# Side-chain swaps in a minibinder for the molybdopterin synthase sulfur carrier subunit

The target is the bacterial molybdopterin synthase sulfur carrier subunit.

Target sequence: MKITVRLFASYREIVGQTRLDVEVPEGATAGDLLRMFVERYPRLGDLAGGTLLAVNRDYAGAETQLRESDEVAFVPPVSGGAGG

Starting binder: SKEEEKVIRLVQKSVRRFKNFVKGLTSDTNQEPEDFKDLMQILYNMYKAVDNSKHPDKQKIKKKLEKIMKELRKKMKEWLKKKGLPLSLLNLLN

Predicted starting complex, target first:
């Protein structure tokens, strides 16, 4: 199924795009999608544990199941500066 | 309920992180006006979930979310001014 990913702040800087269309297996969750992104973009790995997930502009958990044409936002735990 | 408690715990855990994210936004952050709109919608949906709950700390959590929403609006205003964009774009957050 096709999912649109929206990227903010440090995720946008690492991936180099504001949004991507991705194909995921049926039954995939928002957490599965984030894991797939970390595998493709290992620099996200340090951020993944603290990422806020949203589906269709609504808060979501890692266990939220995705549906065809859902929009998933990754909101990083920091906006893009060196946290300190 | 168990589902309601899971939602509220997710929101509580996320409030600190969302606060830090918004505080770290600067006029130089790589943003578009639609980004602010989408972030505000997510915050509003968290606020509605807390408001509809019976959680004993809901008023405290709502006030924290309201502070983050106000800060996001302030950050967008500062960003619009630096980019030379119309302040009427703040209406996207309504």
């Amino acid at each position: 199924m096709k999912i649109t990913v929206r990227l903010f702040a440090s995720y946008r800087e690492i991936v180099g795009q504001t949004r991507l269309d991705v194909e995921v297996p049926e039954g995939a969750t928002a957490g599965d999608l984030l894991r797939m992104f970390v595998e493709r973009y290992p620099r996200l790995g340090d951020l993944a544990g603290g990422t806020l997930l949203a589906v269709n502009r609504d808060y979501a958990g890692a266990e939220t199941q995705l549906r065809e044409s859902d929009e998933v936002a990754f909101v990083p735990p920091v906006s893009g500066g060196a946290g300190g | 309920s168990k589902e309601e408690e899971k939602v509220i715990r997710l929101v509580q855990k996320s409030v600190r992180r969302f606060k830090n994210f918004v505080k770290g936004l600067t006029s130089d952050t790589n943003q578009e006006p639609e980004d602010f709109k989408d972030l505000m919608q997510i915050l509003y949906n968290m606020y509605k979930a807390v408001d509809n709950s019976k959680h004993p700390d809901k008023q405290k959590i709502k006030k924290k979310l309201e502070k983050i929403m106000k800060e996001l609006r302030k950050k967008m205003k500062e960003w619009l001014k630096k980019k030379g964009l119309p302040l009427s774009l703040l209406n996207l957050l309504n």

Every structure and outcome here is a computed prediction, untested by experiment.

## The binder's loops and helix ends

The first step is Asn94Gln, at the binder's C-terminus, where the asparagine has no lasting contact with the target. The variant is predicted to bind on par with the starting design, which remains the incumbent, the best design so far. Glutamine finds no partner either, so its extra carbon probably has little to influence.

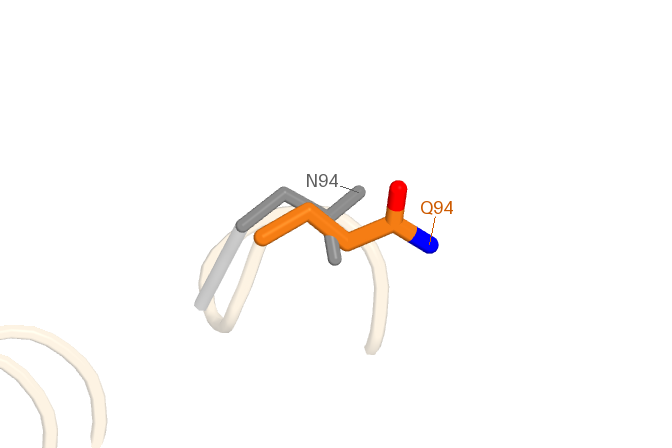
Asn94Gln, with the old side chain in gray and the new in orange; target residues, blue in other close-ups, are too distant to appear. Here and below, any dashes link polar atoms that lie close in one sampled model; the text goes by what most predictions agree on, which may be fewer bonds.

Next comes Asn30Glu/Glu34Gln. The binder's loop residue Asn30 hydrogen-bonds through its backbone to target Arg12, while Glu34 on helix 2 forms a salt bridge with target Arg19. The pair is computed to be binding-neutral, and the incumbent stays. Glu30 only grazes target Ala9, Arg12 and Glu13, and Gln34 has no regular partner, suggesting that the original contacts contribute little.

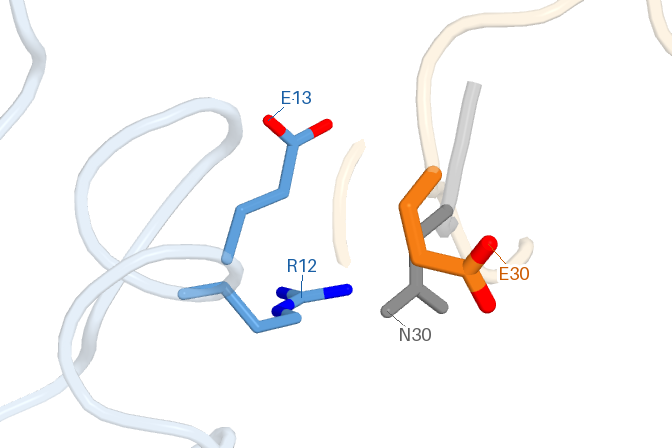
Asn30Glu beside target Arg12 and Glu13.

In Val7Glu/Gln31Met, the outgoing valine on helix 1 rests against target Tyr59, and the loop glutamine just brushes target Arg12. These swaps make a far tighter binder in the prediction, and it becomes the incumbent. Glu7 hydrogen-bonds to target Tyr59, and Met31 lies against target Phe8. Binder Asn30 gains hydrogen bonds to target Ala9 and Arg12, and binder Arg17 reaches target Thr51, though Ser14 leaves target Leu52. Both the new polar contacts and methionine's cover of an aromatic ring could help, so neither swap gets sole credit.

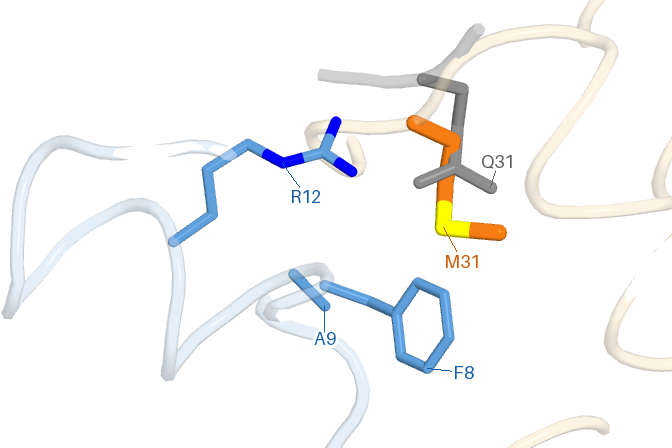
Gln31Met with target Phe8, Ala9 and Arg12.

## Around target Leu52 and Phe8

Arg17His/Leu39Phe changes both helices. On helix 1, Arg17 hydrogen-bonds to the backbone of target Gly49 and Thr51 and lies along Gly50 to Leu52. On helix 2, Leu39 touches target Phe8 and Val75. The prediction flags an affinity loss, so both swaps are dropped. His17 bonds instead to the backbone of target Gly50, Val75 and Pro76, while Phe39 keeps leucine's partners. Histidine may lack the reach and charge of arginine, or phenylalanine may crowd its site.

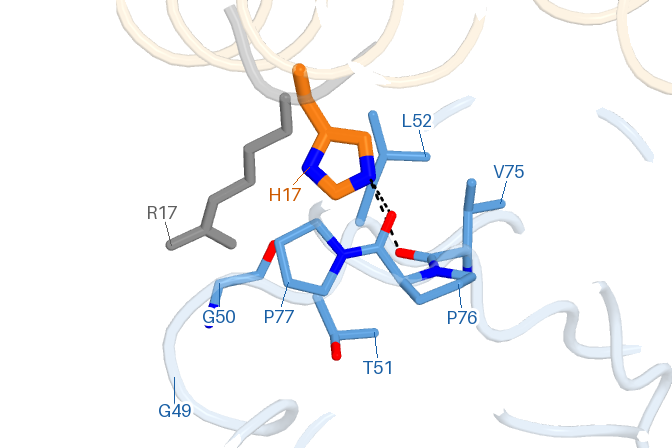
Arg17His among target Gly49 to Leu52 and Val75 to Pro77.

Phe18Trp/Asp35Tyr replaces a helix 1 ring that sits on target Leu52 and a helix 2 acid that bridges target Arg6 and Arg12 while touching Phe8. Modeling suggests that the binder loses a great deal of affinity, and the incumbent stands. No reliable bound arrangement emerges, so the new contacts are unknown. Tyrosine cannot replace the charge between two arginines, a plausible cause, though tryptophan's bulk may also matter.

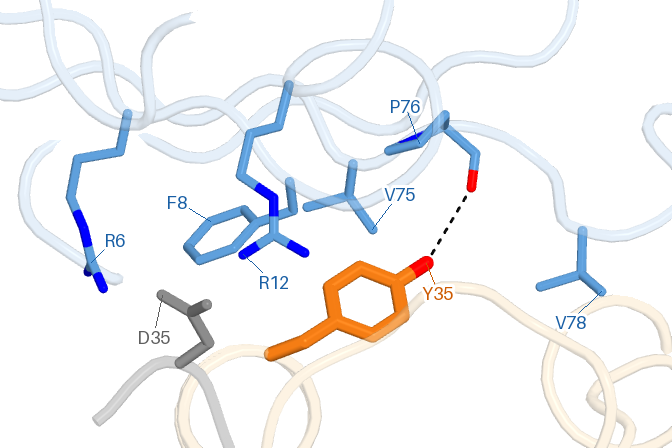
Asp35Tyr with target residues including Arg6, Phe8 and Arg12.

Phe18Met/Ser27Pro changes the same ring on target Leu52, along with a loop serine that has no stable partner. This binder is predicted to be tighter than the incumbent and takes its place. Met18 still meets target Leu52, now joined by binder Met46. Pro27 stays off the target, and binder Asn30 loses a hydrogen bond to target Arg12. Flexible methionine may fit better around the leucine, or proline may steady the loop.

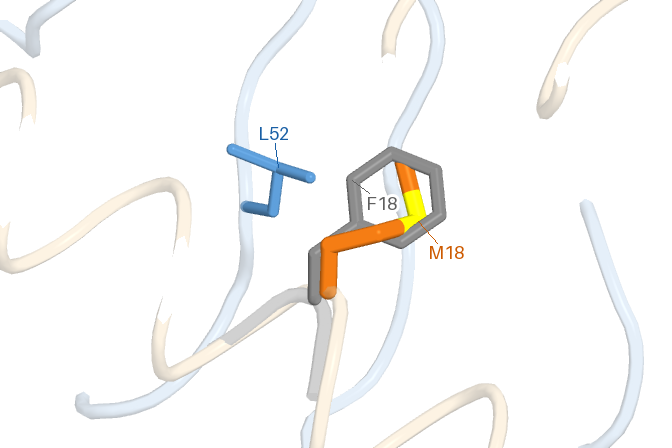
Phe18Met next to target Leu52.

Met18Leu/Leu39His alters that methionine on target Leu52 and the leucine on target Phe8 and Val75. The pair is a predicted loss for binding and is set aside. Both new residues keep those partners, but binder Met46 leaves target Leu52, while Asn30 regains its bond to target Arg12. Polar histidine probably suits a greasy patch poorly, and branched leucine may fit less easily than methionine.

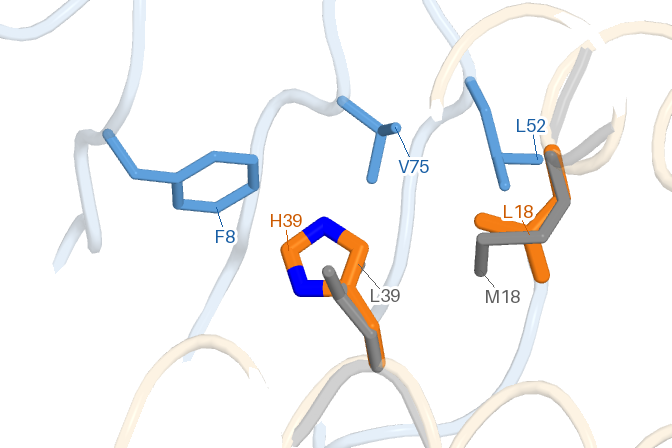
Met18Leu/Leu39His with target Phe8, Leu52 and Val75.

## Along helix 1 and its neighbors

In Leu10Phe/Arg17Glu, the leucine covers target Tyr59, Ala60 and Gly61, and the arginine holds the backbone of target Gly49 and Thr51. The swaps are expected to make a far looser binder, so neither is kept. Phe10 retains the same neighbors, but Glu17 touches only target Leu52. Binder Thr29 and Met46 also lose target Ser79 and Leu52, respectively. A likely cause is that glutamate cannot donate hydrogen bonds to backbone carbonyls, although the larger ring may share the blame.

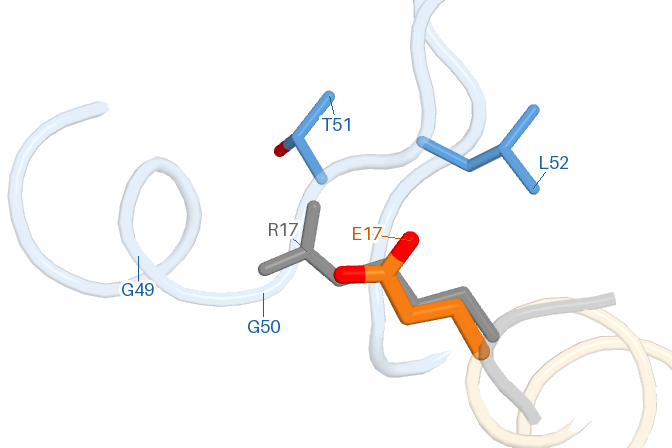
Arg17Glu facing target Gly49, Gly50, Thr51 and Leu52.

Val15Ala trims a helix 1 residue with no persistent target contact. The calculation flags an affinity gain, making this the new incumbent. Ala15 is also off the interface, yet binder Glu7 and Asn45 now lean on target Tyr59, while binder Ser14 leaves that ring and Met46 leaves target Leu52. The contacts offer no clear explanation. Alanine favors helices more than valine does, so the benefit may lie in the binder's own fold.

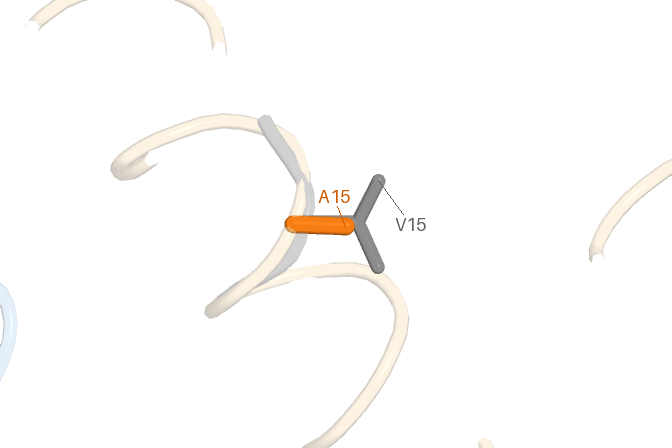
Val15Ala, with no target residue near enough to draw.

Ser14Trp/Gln41Trp enlarges a serine that skims target Leu52, Tyr59 and Ala60, and a helix 2 glutamine that rests on target Arg57. Modeling suggests that the binder loses affinity, and the incumbent holds. Trp14 presses on target Leu52, Leu53 and Tyr59 and bonds to the Leu53 backbone, while Trp41 stays on target Arg57. However, packing is lost between binder Arg17 and target Thr51, and between binder Leu39 and target Val75. The big rings may make their contacts at the expense of the wider fit.

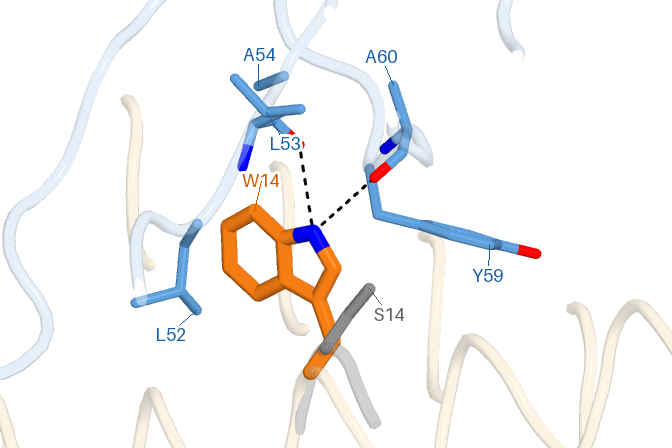
Ser14Trp with target Leu52 to Ala54, Tyr59 and Ala60.

Val11Ala/Asn30Phe changes a valine touching target Tyr59 and the loop asparagine lying against target Arg12 and Glu13. The variant is predicted to be looser than the incumbent and is discarded. Both positions keep their partners, including the backbone hydrogen bond to target Arg12, and some packing appears elsewhere, so the contacts don't explain the result. Alanine may cover the tyrosine less fully, or phenylalanine may sit poorly among charged residues.

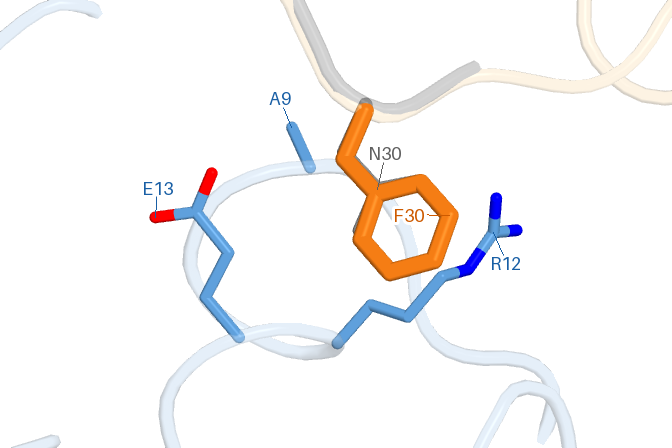
Asn30Phe near target Ala9, Arg12 and Glu13.

## The binder's charged side chains

Glu34Asp shortens an acid that now forms salt bridges with target Arg19 and Arg57. The swap is modeled as binding-neutral and is not adopted. Asp34 gives up both bridges and only brushes target Arg6. As with glutamine here, the bridges look dispensable, perhaps because water competes well for these charges.

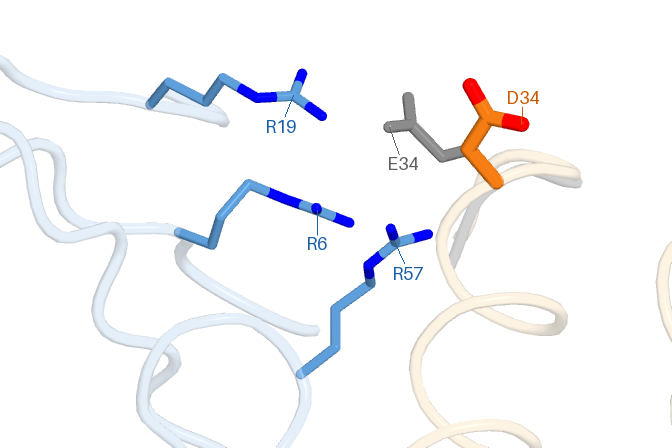
Glu34Asp among target Arg6, Arg19 and Arg57.

Arg17Lys/Gly24Asn replaces the arginine bonded to target Gly49 and Thr51, and a helix 1 glycine whose backbone bonds to target Ser79. The swaps are expected to make the binder neither tighter nor looser, leaving the incumbent in place. Lys17 lies along the same target loop and keeps the Thr51 bond, and Asn24 preserves the link to target Ser79. A long, positive hydrogen-bond donor seems sufficient at position 17.

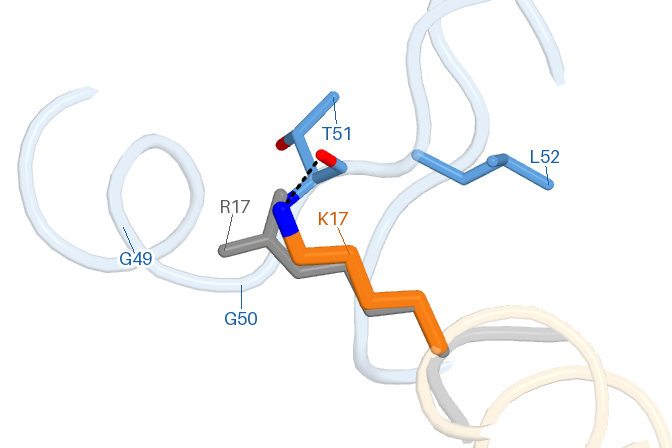
Arg17Lys alongside target Gly49 to Leu52.

Arg17Phe/Met46Phe puts rings in place of that arginine and a helix 2 methionine touching target Tyr59. The prediction flags a large affinity loss, and the incumbent continues. Both rings keep the old packing partners, but Phe17 cannot make arginine's hydrogen bonds. Binder Leu39 also loses target Val75, and Glu34 its bridge to target Arg57. The missing bonds, a helix nudged by Phe46, or both could be responsible.

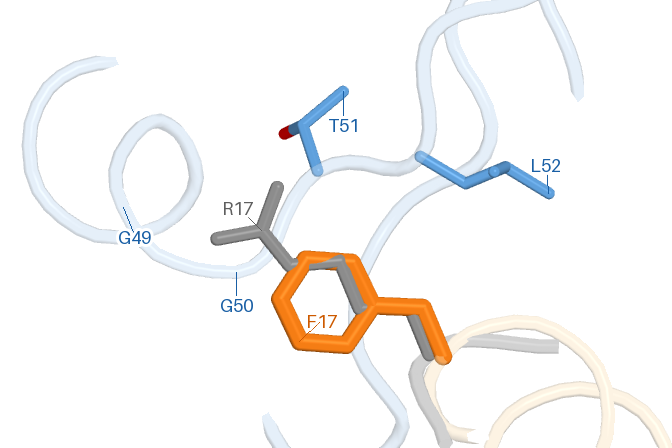
Arg17Phe against target Gly49 to Leu52.

Glu7Lys reverses the charge of a residue that rests on target Tyr59 and hydrogen-bonds to it. Modeling suggests that the binder retains its affinity, and Glu7 stays. Lys7 hardly reaches the tyrosine, so that bond appears unnecessary. This hints, without proving it, that Met31 mattered more in Val7Glu/Gln31Met.

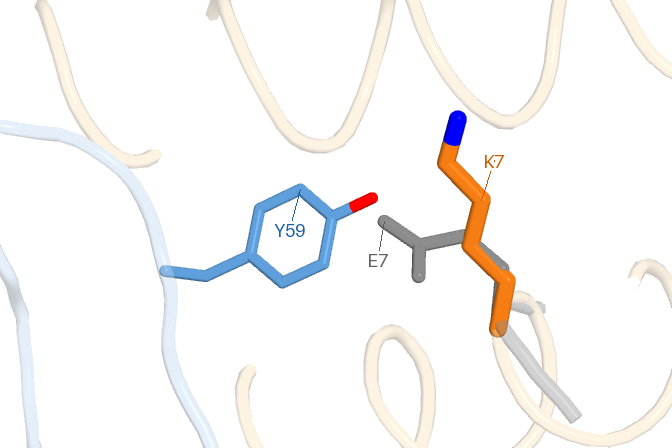
Glu7Lys beside target Tyr59.

## The target's C-terminal stretch

Met18Phe/Phe21Trp enlarges two helix 1 residues, the methionine on target Leu52 and a phenylalanine nestled among target Ala9, Val75, Pro76 and Ser79. The binder is predicted to be far looser than the incumbent, so neither swap is kept. Phe18 still meets target Leu52. Trp21 leaves target Ala9, reaches Val78 and bonds to the Pro76 backbone, while binder Leu39 loses target Val75. The combined bulk probably disturbs a close fit.

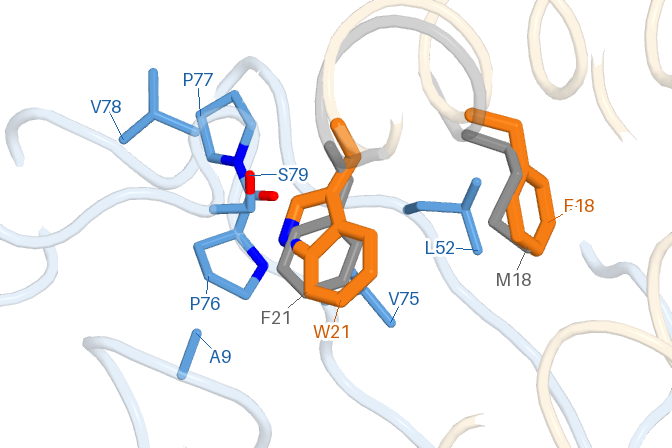
Met18Phe/Phe21Trp with target Ala9, Leu52 and Val75 to Ser79.

## The whole interface

The best design carries Val7Glu/Val15Ala/Phe18Met/Ser27Pro/Gln31Met. It is predicted to bind far better than the start, with a confidently modeled interface.

Its sequence: SKEEEKEIRLVQKSARRMKNFVKGLTPDTNMEPEDFKDLMQILYNMYKAVDNSKHPDKQKIKKKLEKIMKELRKKMKEWLKKKGLPLSLLNLLN

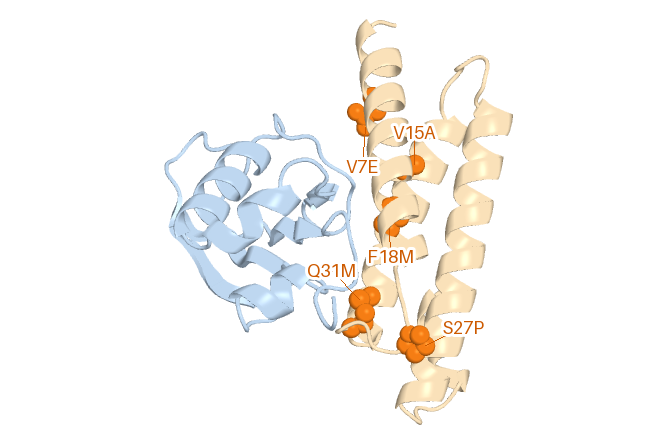
The whole complex, with the target in pale blue, the binder in pale orange and side chains that differ from the start as orange spheres.

The predictions favor hydrophobic side chains that fit without crowding: binder Met18 on target Leu52, Phe21 by target Ala9 and Pro76, and Leu39 on target Phe8 and Val75, with binder Leu10, Val11, Ile42 and Met46 around target Tyr59. They also favor arginine or lysine at binder position 17 to bond with the target backbone, and keeping Asp35 paired with target Arg6 and Arg12. Met31 and Pro27 in the binder's loop each belong to a favorable pair. Most of these preferences are inferred from double swaps, whereas Ala15 helps on its own.

Binder positions 7, 24, 34 and 94 tolerate the alternatives tried. The predictions disfavor designs that add bulky rings to the packed face, put histidine at position 39, or give up the positive charge at 17 or the negative charge at 35.